Mutational analysis of a minibinder against a bacterial carbonic anhydrase/acetyltransferase

The target is a bacterial carbonic anhydrase/acetyltransferase, or possibly one domain of it: MENNHIFLAGGAVVAGDVTLGENVGIWYNAVVRGDTNSIVIGSNTNVQDNATLHTDKDYKLHIGEGVTIGHNAVVHGCIVGDNTVIGMGSILLSGAVVGKDCIIGAGALVTGKMKIPDGSLVMGSPAKIVRPLMKHEIETNRENAIHYVDLMKASQNIT

The starting design is a 63-residue minibinder: GEEDMTPEQLLALQDQMASTDDRDVERFIELSKLLFKQSDKMSDAQKRRLIAAEEQFFAKVAQ

The predicted pose of the binder on its target:
């Protein structure tokens, strides 16, 4: 797409019923496929290299604003609140609900039964809620999302 | 939560968390929560140590 507010890197695929907010970056070889059900991605969210966003028949995918979806993550038919970081290589299964201001640790497996409160650190496979986030962790999440918005704008300006 | 801990008690708790067997996930989480309750008394370096210990523990469990 050539929209100044949307960035699609090489190899990125966006297909089906997908709604993208402003300043959304879909990075190299990421797949966002809303063919089974709808996908909504809020403004300032980054979907990093090789991430897969998909849905089930009964489960839409709703991703909030300023969310970071790390390399190789699988985010499938779930709800992810604003300013949450989805760690690289993690898997979120259909039916999961992740609050705002969370960190899903690298490689975590979040099952469809999990309801994760706002401000949680979540780690492991299967995932466990470890503790609340510290204030600086919430601030770091916000800074990371801003950083990726800046990166995508710089990439578009280089042509 | 726990009452205010002395610096010596905080250090001992961090050492217990670092030495927790990777099969004892519930104990590790308990210790992490106790340290979090004291986070206002932790330096930036101590907070980074807590975060690193959490990352290392769950990386070991994944192997």
């Amino acid at each position: 797409m050539e929209n100044n507010h949307i960035f699609l890197a090489g190899g990125a695929v966006v297909a089906g019923d997908v709604t993208l907010g402003e300043n959304v970056g879909i990075w190299y070889n990421a797949v966002v496929r809303g063919d089974t059900n709808s996908i909504v991605i809020g403004s300032n969210t980054n979907v990093q290299d090789n991430a897969t966003l998909h849905t089930d028949k009964d489960y839409k995918l709703h991703i909030g604003e300023g969310v970071t979806i790390g390399h190789n993550a699988v985010v499938h038919g779930c709800i992810v609140g604003d300013n949450t970081v989805i760690g690289m290589g993690s898997i979120l299964l259909s039916g999961a609900v992740v609050g705002k201001d969370c960190i899903i640790g690298a490689g975590a497996l979040v099952t469809g039964k999990m309801k994760i409160p706002d401000g949680s650190l979540v780690m492991g496979s299967p995932a466990k809620i470890v503790r609340p986030l510290m204030k600086h962790e919430i601030e770091t999440n916000r800074e990371n999302a801003i950083h990726y918005v800046d990166l995508m704008k710089a990439s578009q300006n280089i042509t | 939560g726990e009452e205010d801990m002395t610096p010596e008690q905080l250090l001992a708790l961090q050492d217990q968390m670092a030495s927790t067997d990777d099969r004892d996930v519930e104990r590790f989480i308990e210790l992490s929560k106790l340290l979090f309750k004291q986070s206002d008394k932790m330096s930036d370096a101590q907070k980074r140590r807590l975060i690193a210990a959490e990352e290392q523990f769950f990386a070991k469990v994944a192997q």

Every structure and effect reported here rests on a computational prediction of the interface, not on measurement.

1. The starting design is the first incumbent, the best design so far, against which a variant is judged. F58W enlarges Phe58 in binder helix 3, which packs against the target's Met123, Gly124 and Val130. The mutation is predicted to be strongly deleterious and is dropped. No reliable binding geometry emerges, so the new contacts are unknown, but the indole may be too bulky for this patch.

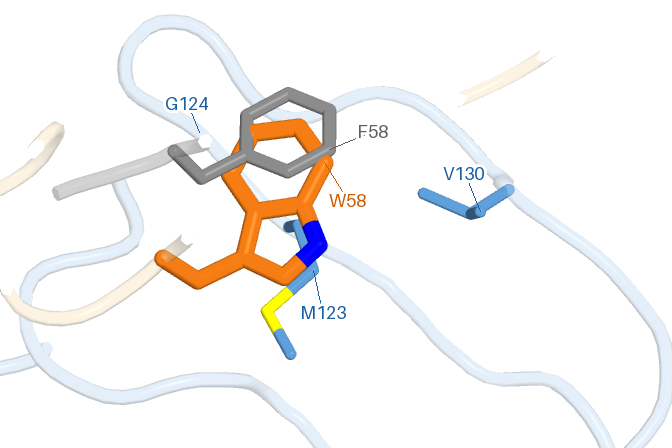
F58W beside target Met123, Gly124 and Val130, with the old side chain gray, the new one orange and target residues blue. Dashes in these pictures mark polar contacts in a single prediction; the text goes by what most predictions agree on, which may be fewer bonds.

2. E54R+E55T+F58Y alters three residues of helix 3. Glu54 forms a salt bridge with target Arg131, while Glu55 and Phe58 both touch target Met123. This variant is predicted to bind far more weakly, and the incumbent stands. Its placement is uncertain. Repulsion between the binder's Arg54 and the target's Arg131 is plausible, though the three effects cannot be separated.

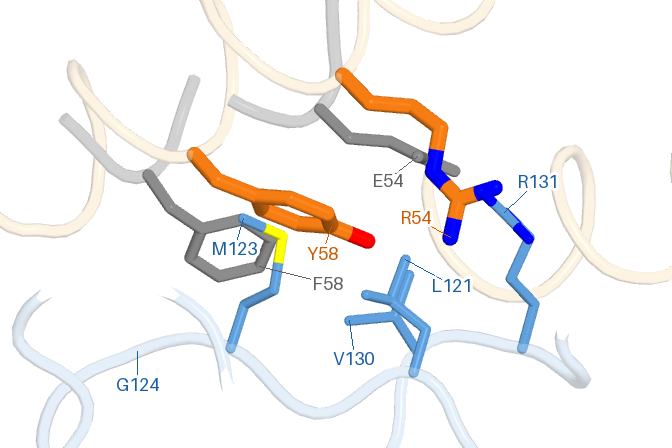
E54R and F58Y near target Met123, Gly124, Val130 and Arg131.

3. K33N+E54G+F58H changes Glu54 and Phe58 together with Lys33, which reaches from binder helix 2 to target Val130 and Arg131. Severe destabilization of the complex is predicted, so none is kept. The model finds no dependable arrangement. Glycine cannot form the salt bridge and tends to weaken helices, while asparagine and histidine offer less nonpolar surface; any of these could contribute.

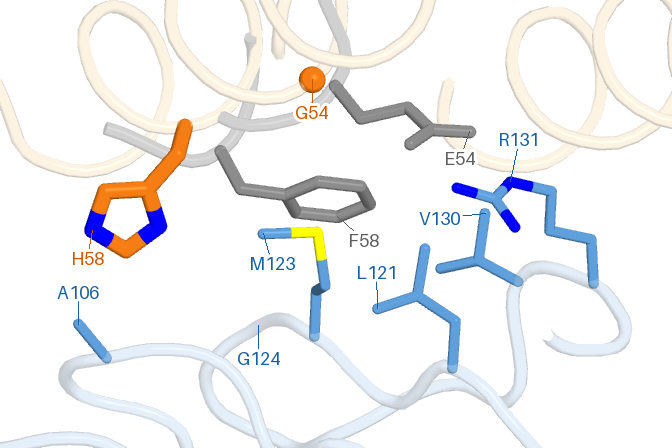
F58H and E54G with target Met123, Gly124, Val130 and Arg131.

4. S39M lengthens Ser39, a small helix 2 residue resting against target Met134. The variant is predicted to bind much more weakly and is set aside. Its contacts cannot be assigned. Two methionines can pack well together, but there may be room here only for a short side chain.

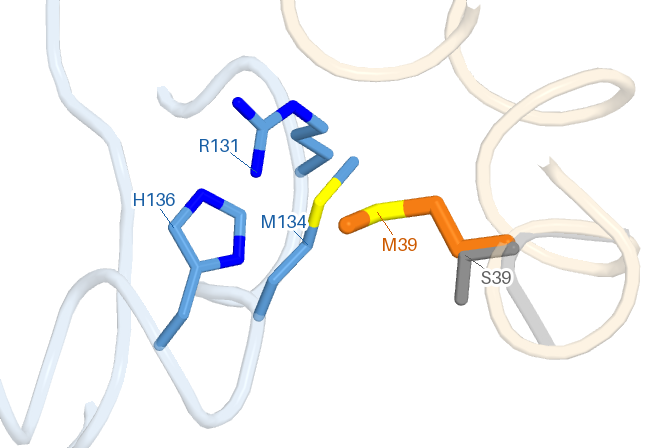
S39M beside target Arg131, Met134 and His136.

5. E54R alone reverses the charge of the binder residue paired with target Arg131. It is predicted to be strongly deleterious, leaving the incumbent in place. Although no trustworthy structure results, the likely cause is an attraction turned into a repulsion. This mutation could by itself account for the outcome of variant 2.

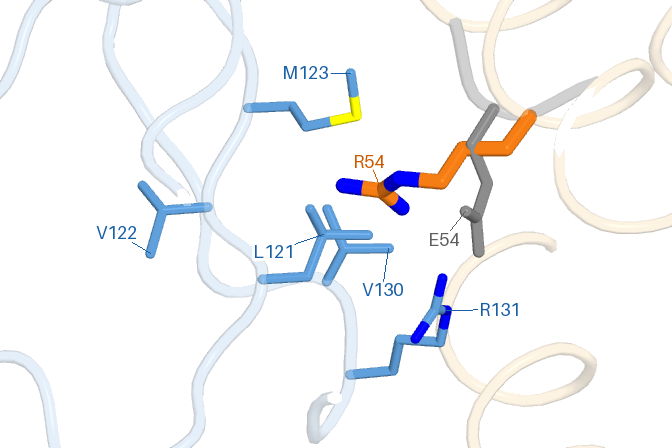
E54R with target Leu121, Met123, Val130 and Arg131.

6. I29Y puts an aromatic ring in helix 2, where Ile29 contacts target Lys128 and Val130. The mutation is predicted to destabilize the complex greatly and is discarded. The binder has no well-defined position, perhaps because the long, rigid tyrosine cannot fit between the helix and the target strand.

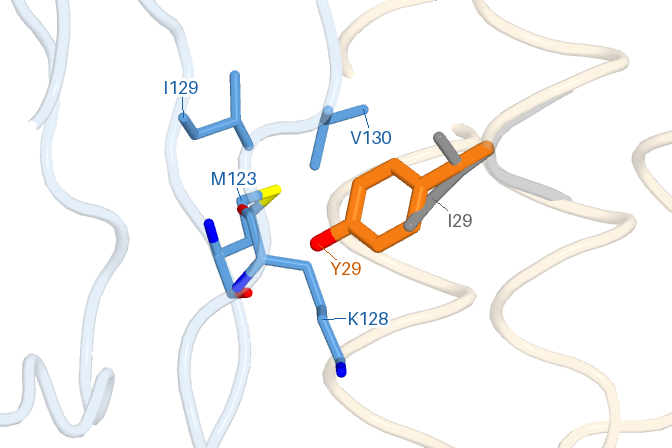
I29Y near target Lys128, Ile129 and Val130.

7. S32M replaces Ser32 of helix 2, which only grazes target Val130 and Arg131. Much weaker binding is predicted, and serine stays. The methionine's contacts are unresolved. As at position 39, a small residue may be what lets the helix approach closely, since light contact need not imply a cavity to fill.

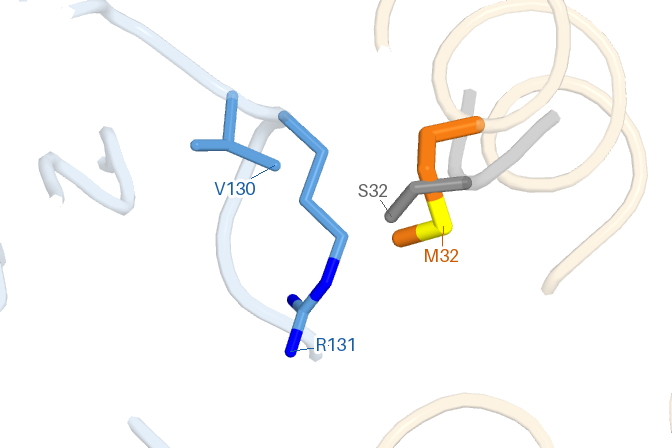
S32M beside target Val130 and Arg131.

8. F36T+E54I+F58Y combines changes at Glu54 and Phe58 with one at Phe36, whose ring extends from helix 2 over target Arg131, Pro132 and Met134. The combination is predicted to be deleterious and is not adopted. No convincing complex is obtained. Losing both an aromatic contact and the salt bridge is probably costly, but the contacts do not explain why the penalty is milder than in the preceding variants.

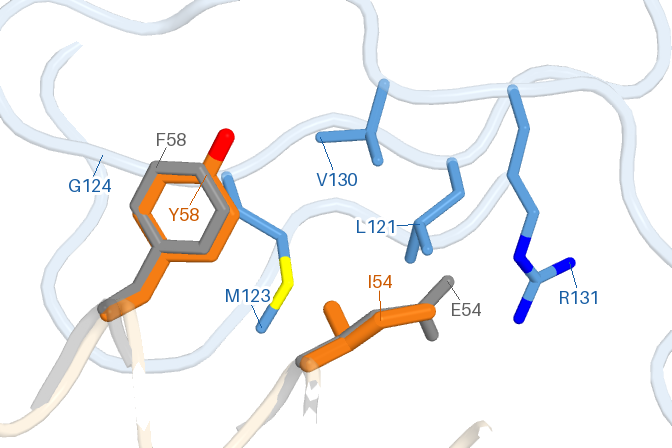
F58Y and E54I with target Met123, Gly124, Val130 and Arg131.

9. K33V+E54I+E55N removes three charges from the binder. Lys33 lies against target Val130 and Arg131, Glu54 pairs with that arginine, and Glu55 touches target Met123. The variant is predicted to bind more weakly than the incumbent, which is retained. With the binding mode undetermined, the missing salt bridge is a reasonable suspect, though not an isolated one.

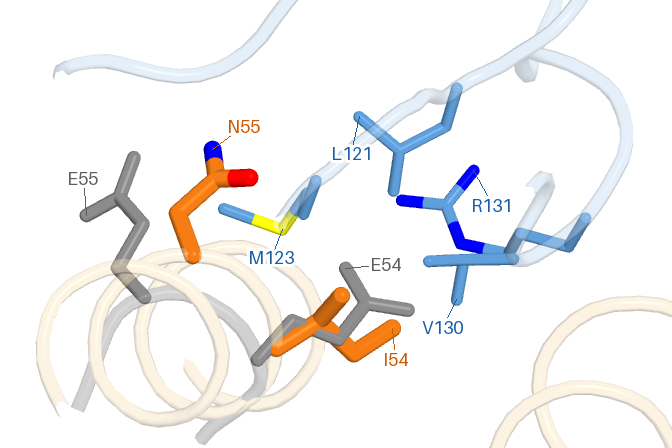
E54I and E55N near target Met123, Val130 and Arg131.

10. K33R+E54H+F58I substitutes binder residues that together cover target Met123, Gly124, Val130 and Arg131. The set is predicted to be highly deleterious and is rejected. The model cannot place this binder with confidence. Arginine preserves the charge at position 33, but histidine lacks the carboxylate of Glu54 and isoleucine the flat ring of Phe58, and either loss may matter.

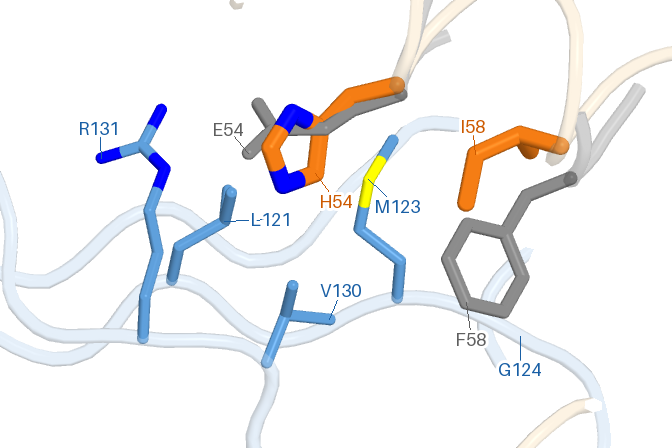
F58I and E54H beside target Met123, Gly124, Val130 and Arg131.

11. E54V exchanges the binder's acidic partner for target Arg131 for a small nonpolar residue. The complex is predicted to be greatly destabilized, so glutamate remains. New contacts cannot be read from the model. Because valine adds no positive charge, the result suggests that losing the salt bridge is costly even without repulsion, although valine's low helix propensity may contribute.

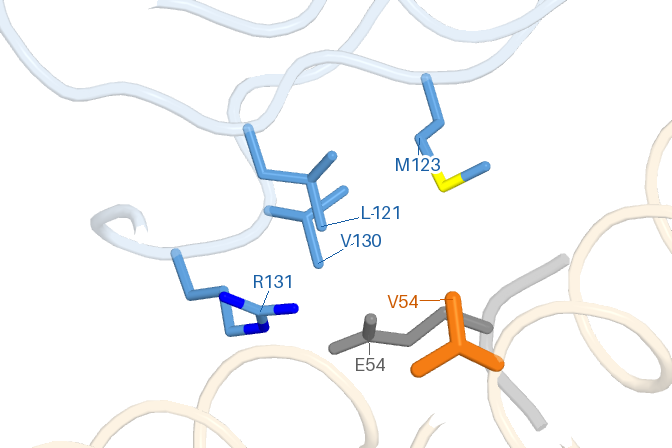
E54V with target Leu121, Met123, Val130 and Arg131.

12. K47I+I51V+E55H runs along one face of helix 3, where Lys47 meets target Met134 and His136, Ile51 meets target Glu137, and Glu55 meets target Met123. Weaker binding is predicted, and the incumbent is unchanged. The resulting interface is unreliable. Shorter side chains at positions 47 and 51 may fail to reach the target, but no single mutation can be blamed.

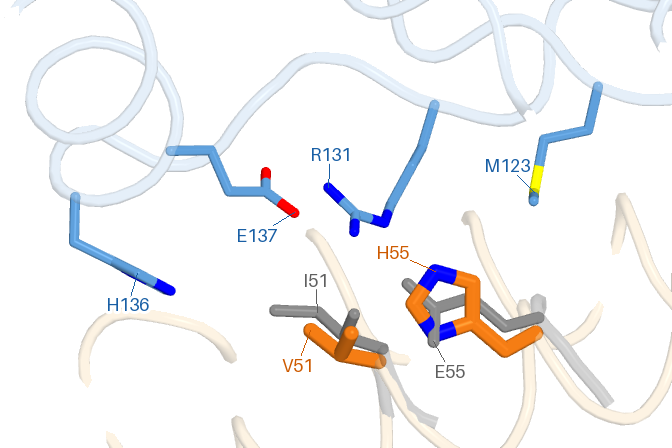
I51V and E55H near target Met123, Arg131, His136 and Glu137.

13. F58M offers a flexible nonpolar chain in place of the binder ring that covers target Met123, Gly124 and Val130. The variant is predicted to bind far more weakly and is dropped. It yields no clear bound structure. Taken with F58W, this suggests that the site needs the shape of phenylalanine as well as its hydrophobicity.

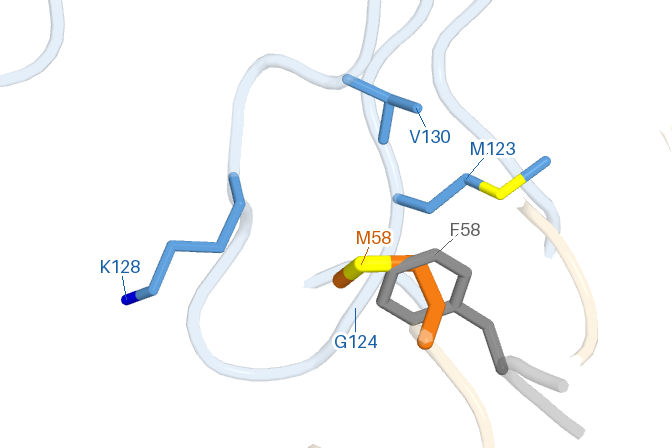
F58M beside target Met123, Gly124, Lys128 and Val130.

14. E54K introduces an amine where the binder's Glu54 bridges to target Arg131. A strongly deleterious effect is predicted, and the incumbent holds. The lysine cannot be positioned reliably. Arginine, valine and lysine each fare badly as single mutations here, which points to their shared lack of a negative charge.

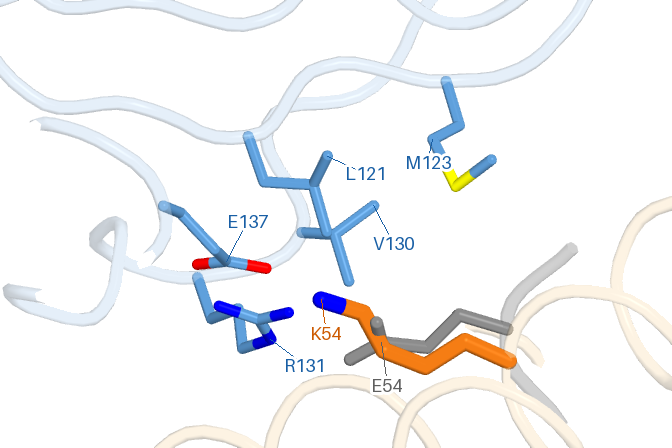
E54K with target Met123, Val130, Arg131 and Glu137.

15. K47V shortens Lys47 of helix 3, which lies along target Met134 and His136. This mutation is predicted to destabilize the complex severely and is not kept. No firm geometry is available, but valine may lack the reach of lysine's long aliphatic chain. Like the isoleucine in variant 12, it is also β-branched and may pack differently.

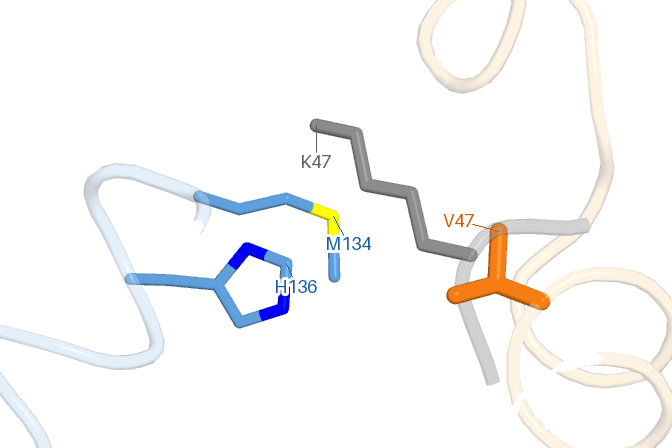
K47V near target Met134 and His136.

16. E2Y+E26D+I29V changes Glu2 in a binder loop and Glu26 in helix 2, neither in steady contact with the target, and trims Ile29, which touches target Lys128 and Val130. The variant is predicted to bind more tightly and becomes the incumbent. Asp26 now forms a salt bridge with target Lys128. Val29 keeps only the Val130 contact, the binder's Val25 takes up packing against Lys128, and Tyr2 makes no lasting contact. Elsewhere, Phe36 loses target Arg131, Phe58 loses target Gly124, and Glu54 approaches the like-charged target Glu137. The shorter side chains may let helix 2 settle against the strand and form the new ion pair, although no mutation is tested alone.

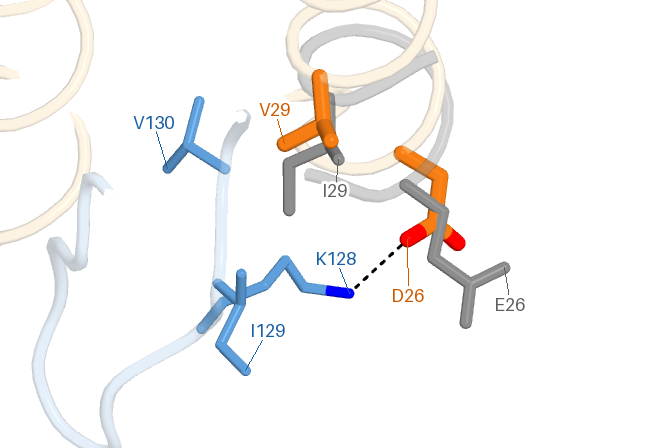
I29V and E26D beside target Lys128, Ile129 and Val130.

17. D44K reverses the charge of Asp44, a helix 3 residue with no persistent target contact in the new incumbent. The mutation is predicted to be beneficial and is carried forward. Lys44 makes no steady contact either, yet the binder's Phe36 and Leu50 now pack against target Arg131, Phe58 regains target Gly124, and Glu54 is no longer close to target Glu137. Direct contacts at position 44 do not explain the gain, which may reflect altered charge balance or helix positioning.

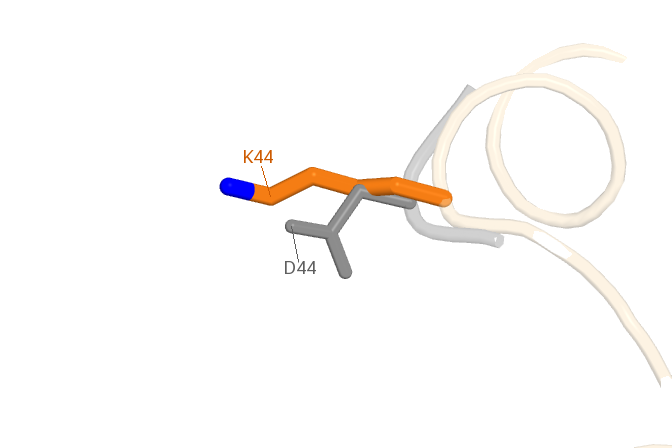
D44K, with no target residue close enough to be drawn.

18. D4G+V29I+F36N alters Asp4, a binder loop residue without steady target contact, along with Val29, which touches target Val130, and Phe36, which now spans target Arg131, Pro132, Leu133 and Met134. The variant is predicted to bind far more weakly, so the incumbent stays. Gly4 makes no regular contact, Ile29 regains target Lys128, and Asn36 reaches only Arg131 and Pro132. The binder's Glu54 gains target Met123, but Asp26 loses its salt bridge and Lys33 both its contacts. The lost aromatic surface is a likely cause, and the larger Ile29 may also disturb the neighboring ion pair.

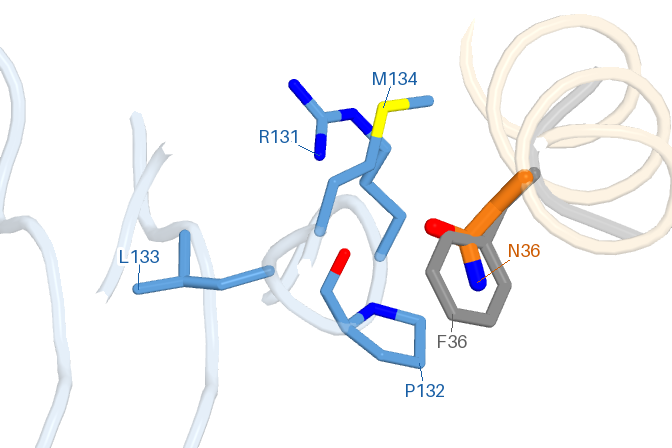
F36N with target Arg131, Pro132, Leu133 and Met134.

The best design overall is variant 17, which carries E2Y+E26D+I29V+D44K and is predicted to bind far more tightly than the start: GYEDMTPEQLLALQDQMASTDDRDVDRFVELSKLLFKQSDKMSKAQKRRLIAAEEQFFAKVAQ

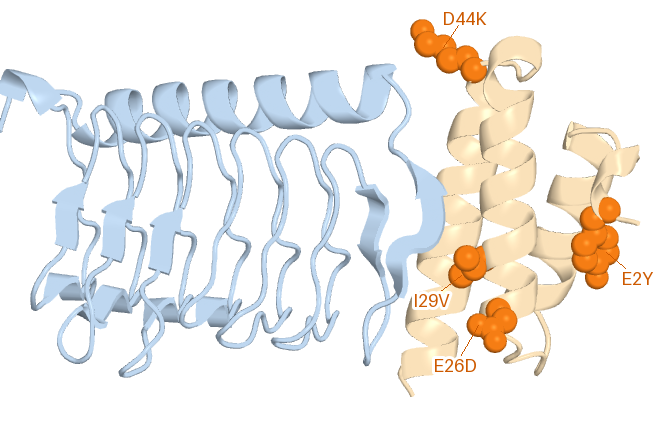
The final complex, with the target pale blue, the binder pale orange and side chains that differ from the start as orange spheres.

The predictions favor a binder that lays two helices across the target's Met123 and Gly124 and its stretch from Lys128 to Glu137. Acidic side chains should meet the basic ones there, with binder Glu54 facing target Arg131 and binder Asp26 facing target Lys128. The first pairing is supported by several single mutations, the second only by combinations. Phenylalanine is preferred at binder position 58, over target Met123, Gly124 and Val130, and apparently at position 36, over target Arg131 to Met134.

Around these anchors, the favored binder keeps small serines at 32 and 39, long lysines at 33 and 47, and aliphatic packing from Val25, Val29, Leu50 and Ile51. Lysine is preferred to aspartate at 44, outside the contact surface. The predictions argue against positive or nonpolar residues at 54, bulky ones at 29, 32 and 39, β-branched ones at 47 and small polar ones at 36, and even against tryptophan or methionine in place of Phe58.